# Interface substitutions in a minibinder against FA core complex associated protein 24

The starting design is a 92-residue helical minibinder that lays its first helix across FA core complex associated protein 24 from Clupeocephala. Nothing here is measured: all structures and effects on binding are computed predictions.

Target sequence: MVMEGNVKPATLLHAAPPYGHILTHERWRRSTLAQTLKGSVKTIFEEELGVVDFYLSNKTCVLYVSESDLVAGNSYRRNIVRFRNANSGLQAIVIVEKTPLSEQYFSGLQKFVVLELGLTLLPVSTAPEAAQLIAQLVSECHIFLFVYNSILVHTQ

Starting design: DEEDEKLRVVLRQFFQEMQIFFYISRDKIKKAKSKEEKEKLRKEIREGLGDMRVYYKKFVKENFKDLSKEDLEKVEKVMDIIYRKVMKKIKQ

Along binder helix 1, V9 and Q13 meet target V114, R12 and Q16 donate or share hydrogen bonds, and I20 and I24 rest against target L133 and Q136. Helix 2 covers target Q110, K111 and L115, while helix 3 reaches target Y148 and I151. Each variant is compared with its parent, the best design up to that point.

## I20->D

The I20->D variant's predicted binding falls far below the parent's. Isoleucine lies against target L133, Q136, L137 and F144, whereas aspartate keeps only L133, and the hydrogen bonds from binder R12 and Q16 disappear. A carboxylate is probably too costly to desolvate on this largely nonpolar patch.

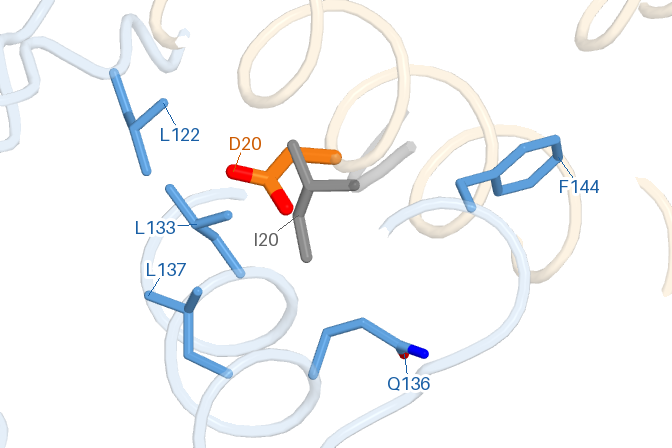
I20->D, with the old side chain gray, the new one orange, and target L122, L133, Q136, L137 and F144 blue. Throughout, dashed lines are the polar contacts of just the one model drawn; only those that persist from model to model count as bonds in the text.

## R12->N + Y23->W + F64->L

R12->N + Y23->W + F64->L is expected to make a looser binder. N12 trades a hydrogen bond to the target G118 backbone for contact with target Y148, W23 exchanges target F144 for E140, and L64 lets go of target L115. Any of these losses could contribute.

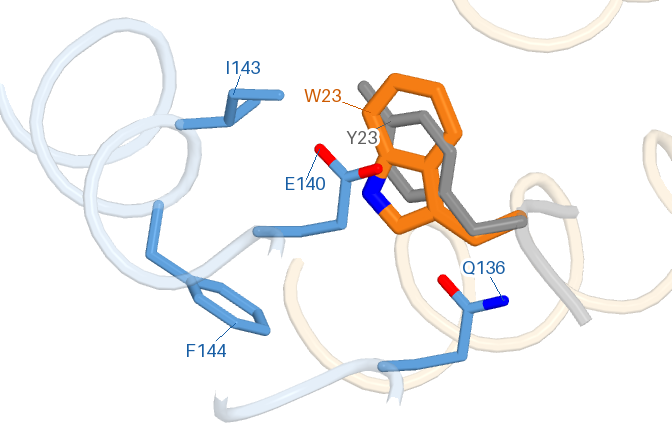
Y23->W beside target Q136, E140, I143 and F144.

## R12->E + F15->Y + F59->I

Swapping in R12->E + F15->Y + F59->I is predicted to leave a much weaker binder. In the parent, R12 bonds to target G118, F15 meets target V147 and Y148, and F59 covers target Q110, K111 and L115. The variant cannot be placed reliably, so its contacts offer no explanation.

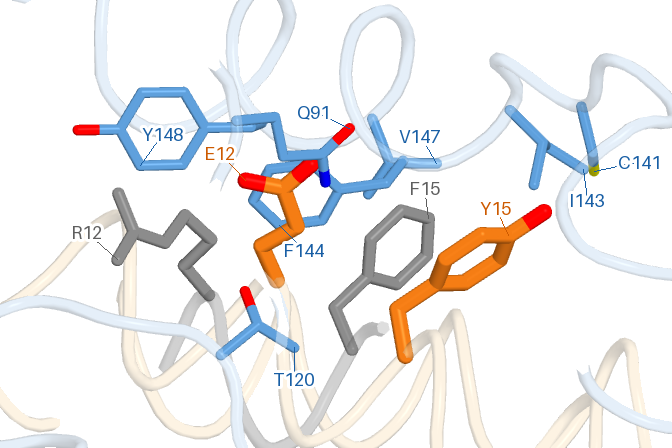
F15->Y and R12->E near target Q91, T120, F144, V147 and Y148.

## Q16->N + I20->L + N63->L

Modeled here is Q16->N + I20->L + N63->L, which appears to impair binding severely. The original residues engage target T120, the L133 patch, and K111 and L115, respectively. No dependable binding arrangement emerges, leaving open whether the shorter amide, the altered branching or the lost polar group matters most.

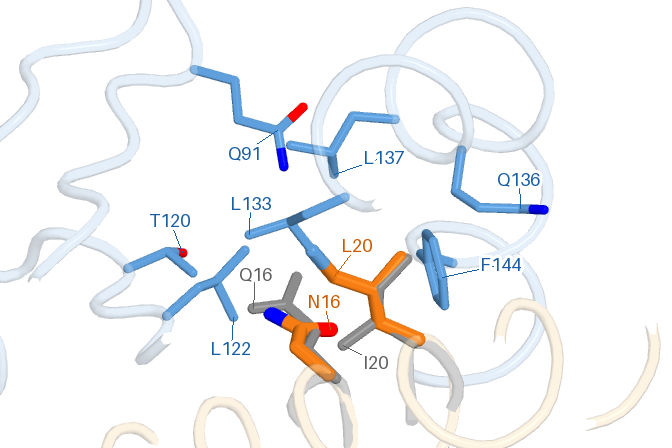
I20->L and Q16->N amid target T120, L133, L137 and F144.

## V9->I

The V9->I variant underperforms the parent in predicted binding. Both side chains touch target V114 and G118, and binder R26 even gains a salt bridge to target E140. The contacts do not explain the decline, although the extra carbon may fit poorly here.

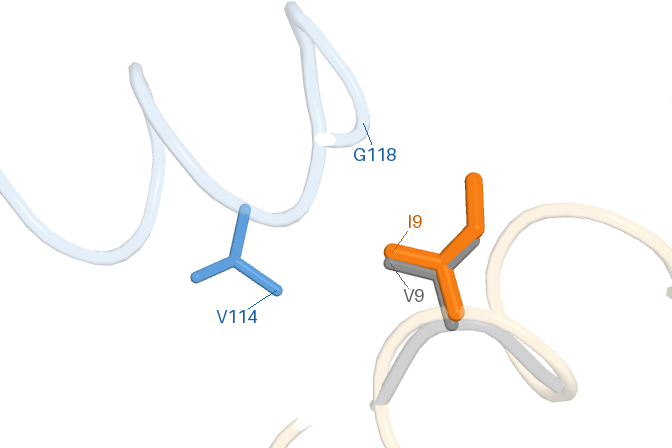
V9->I against target V114 and G118.

## L11->N + Q13->M + Y23->F

L11->N + Q13->M + Y23->F is computed to make binding far looser. N11 only grazes target Y148, where leucine engaged both Y148 and L152. M13 retains target V114 but loses the hydrogen bond to the target L121 backbone, which its thioether is ill suited to replace. F23 and binder I20 both lose target F144, so the damage is plausibly spread over several sites.

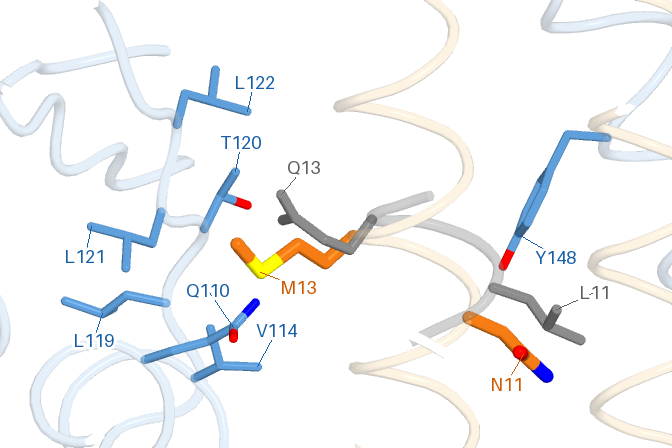
Q13->M and L11->N with target Q110, V114, L121 and Y148.

## R8->E + F59->I + V78->Q

Introducing R8->E + F59->I + V78->Q is expected to weaken binding greatly. E8 still touches target L152, but I59 merely brushes target Q110, giving up the ring's spread over K111 and L115. Polar Q78 leaves target I151 for marginal contact with L152 and T155. Reduced nonpolar packing from helices 2 and 3 is a likely cause.

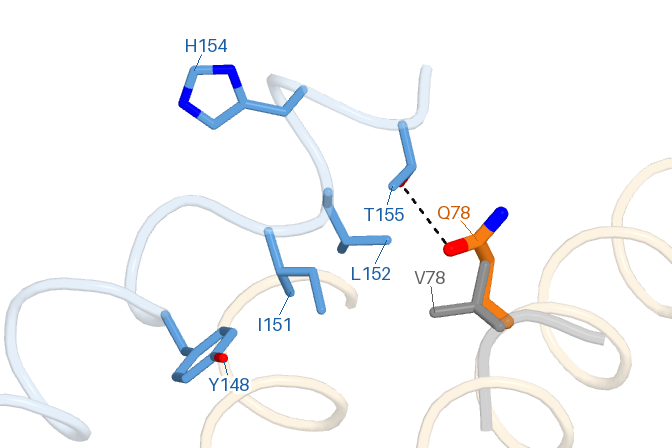
V78->Q near target Y148, I151, L152 and T155.

## I24->V

When I24->V is modeled, it appears to enhance binding, and this variant becomes the parent. Valine keeps isoleucine's contacts with target Q132, L133 and Q136. Meanwhile binder I20 gains target L122, and binder R26 forms a salt bridge with target E140. The smaller side chain may let helix 1 settle more favorably; the salt bridge alone is an unlikely explanation, since it also accompanies V9->I.

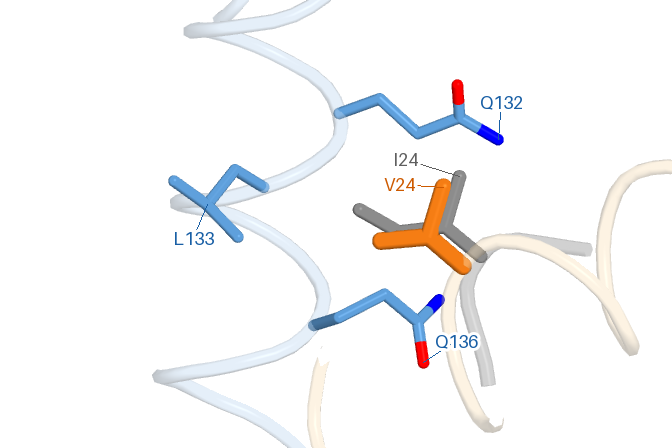
I24->V against target Q132, L133 and Q136.

## V9->N + Q16->L + E17->K

The V9->N + Q16->L + E17->K variant falls far short of its parent in predicted binding. Beforehand, V9 meets target V114 and G118, Q16 bonds to target T120 and touches F144, and E17 rests on target L122. Afterward the binder's position is too uncertain to assign a cause.

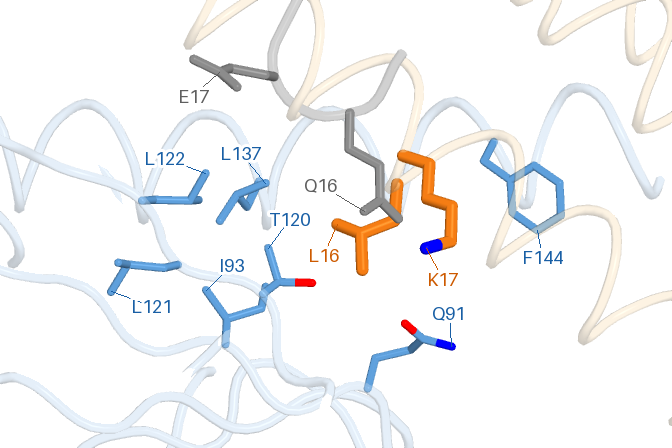
Q16->L and E17->K near target T120, L122 and F144.

## Q16->I + K65->G + V78->I

Q16->I + K65->G + V78->I is predicted to make a tighter binder, and all three join V24 in the new parent. I16 replaces the hydrogen bond to target T120 with packing against T120, I143 and F144. Position 78 moves from target T155 to Y148 and I151, while loop position 65 has no lasting contact before or after. Binder D4 also gains target S150 and hydrogen bonds to the backbone of I151 and L152 in the target's tail. Better hydrophobic burial is a reasonable inference, but no single substitution can be credited.

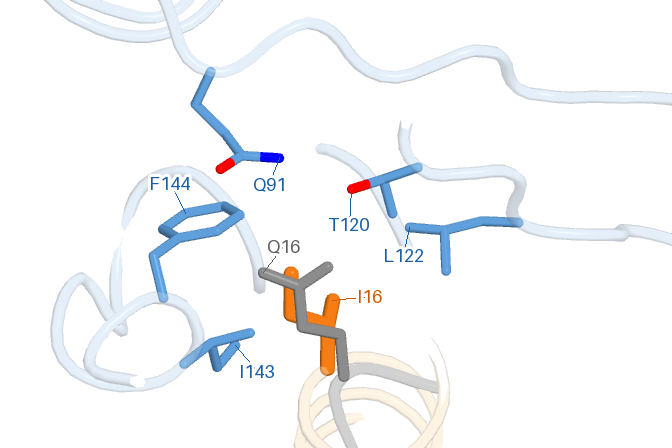
Q16->I beside target T120, I143 and F144.

## R12->M + F15->A + E17->M

Swapping in R12->M + F15->A + E17->M leaves a much weaker predicted binder. R12's hydrogen bond to target Q91 and contact with F146 give way to methionine against target V147 and I151. A15 touches only target V147, where the ring covered L145 and F146. Although M17 sits more firmly on target L122 and P123, the binder shifts and its D4 releases the tail. Removing the large side chains around target F146 may drive this rearrangement.

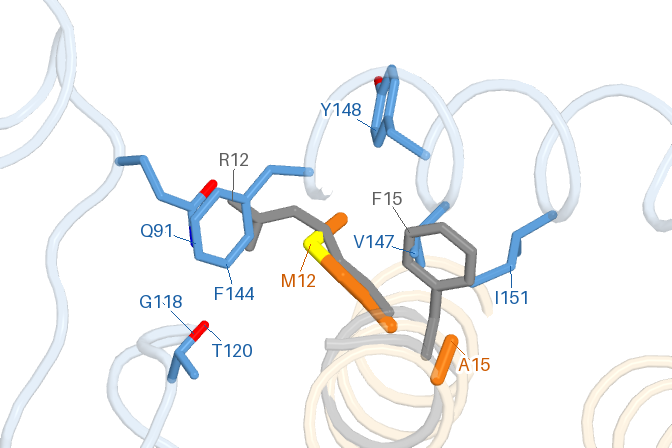
R12->M and F15->A with target Q91, V147, Y148 and I151.

## Y23->R

Modeled alone, Y23->R appears to impair binding. Tyrosine lies against target Q136, E140, H142 and I143 and hydrogen-bonds to H142. Arginine instead forms a salt bridge with target E140 and touches F144, while the binder moves and its D4 loses the tail. Complementary charge seemingly cannot replace the fit of the phenolic ring.

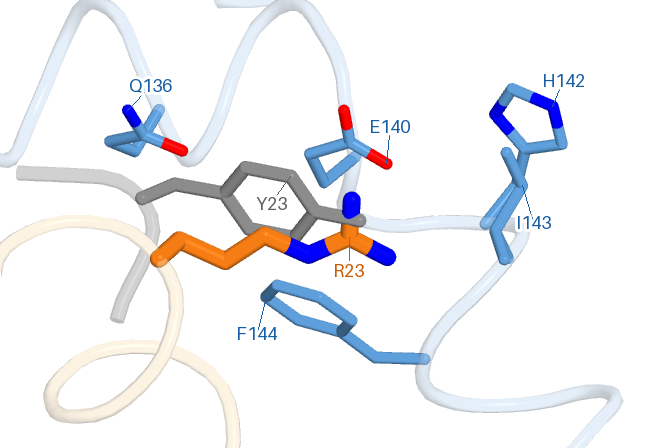
Y23->R among target Q136, E140, H142, I143 and F144.

## K6->M + V10->A + Y55->K

The K6->M + V10->A + Y55->K variant's computed binding greatly underperforms the parent's. M6 gains firmer contact with target L115, and position 10 remains peripheral. K55 abandons tyrosine's hydrogen bond and packing with target Q110 and lies near target K98. Repulsion between the lysines may contribute, alongside a displacement that again detaches binder D4.

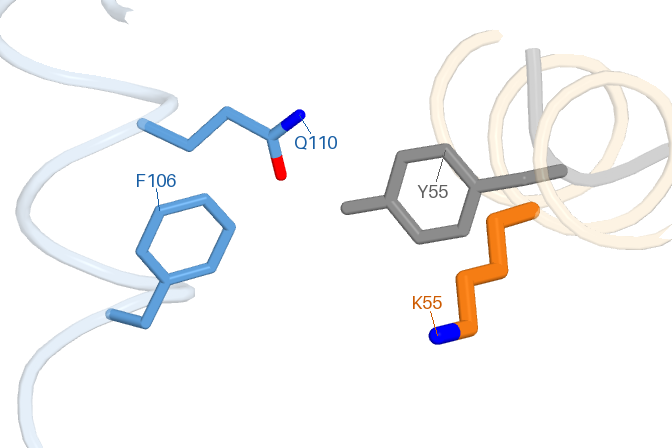
Y55->K near target F106 and Q110.

## I20->V + G48->K + Y55->N

I20->V + G48->K + Y55->N is expected to make binding neither tighter nor looser, so the parent is retained. V20 keeps target L133 and I143, loses Q136 and L137, and gains L122. Neither K48 nor N55 engages the target consistently. The bond from Y55 to target Q110 thus seems dispensable here, though new contacts, such as binder F59 with target K111, may compensate.

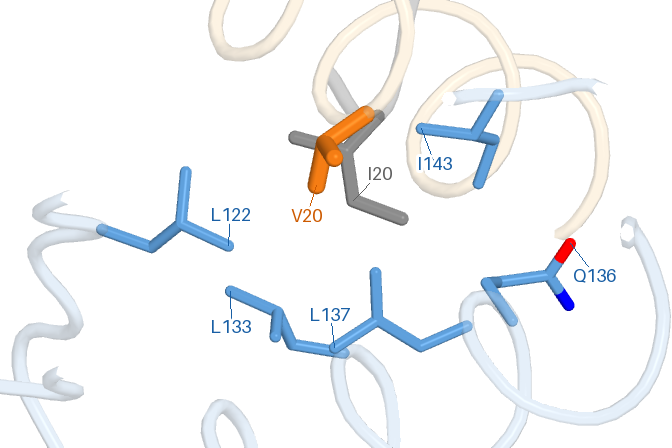
I20->V amid target L122, L133, Q136, L137 and I143.

## R8->K + Q19->E + Y23->E

Introducing R8->K + Q19->E + Y23->E is predicted to leave a weaker binder. Position 8 exchanges packing against target Y148, N149 and I151 for a backbone hydrogen bond to Y148, and position 19 moves from target I143 to F144. E23 loses the bond to target H142 and sits beside target E140, probably repelling it. The binder shifts, and its D4 loses hold of the tail.

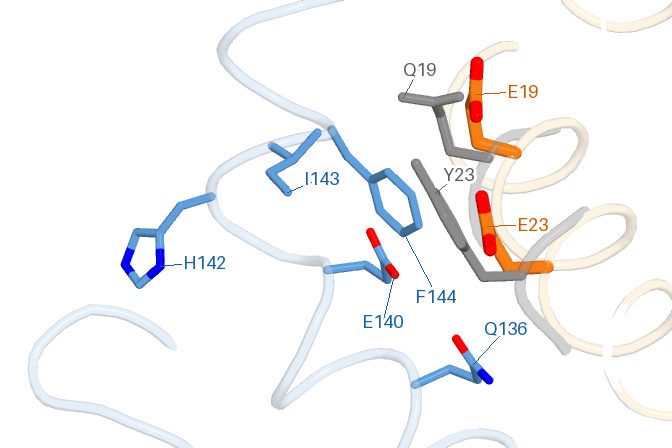
Y23->E and Q19->E beside target E140, H142, I143 and F144.

## The resulting design and what the target favors

The best design carries Q16->I + I24->V + K65->G + V78->I. Its predicted binding is far better than that of the start, and its interface is modeled with confidence.

Final sequence: DEEDEKLRVVLRQFFIEMQIFFYVSRDKIKKAKSKEEKEKLRKEIREGLGDMRVYYKKFVKENFGDLSKEDLEKVEKIMDIIYRKVMKKIKQ

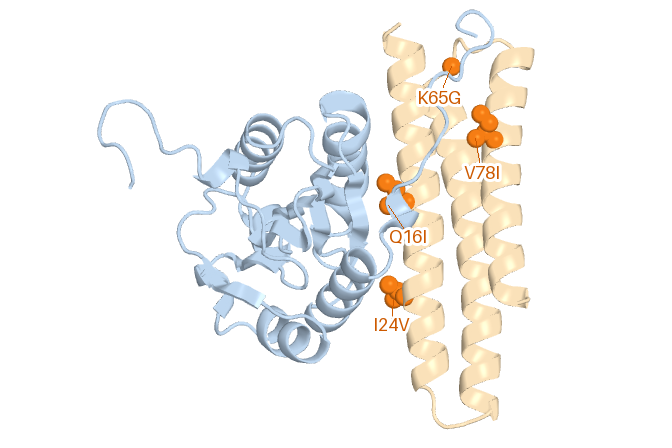
The whole final complex, with the target pale blue, the binder pale orange and the substituted side chains as orange spheres.

The predictions favor an interface carried by binder helix 1, with compact, beta-branched hydrophobic residues facing the target surface around L133 and I143. Valine at 24 is the only gain isolated by a single substitution. Position 20 suits isoleucine and tolerates valine in one combination, while isoleucine at 16 belongs to a favorable group. Leucine at 16 or 20 appears only in much poorer combinations, so hydrophobicity alone may not suffice.

Around this core, the predictions prefer valine to isoleucine at binder position 9, and tyrosine at 23 beside target H142. Less directly, they support keeping binder R12 and Q13 for hydrogen bonds, F15 and F59 for aromatic packing, and L11 and I78 against the target's tail, whose backbone binder D4 engages. They disfavor aspartate at 20 and charged residues at 23, and, from combined substitutions, caution against lysine at 55, polar residues at 11 or 78, and smaller side chains at 15 or 59.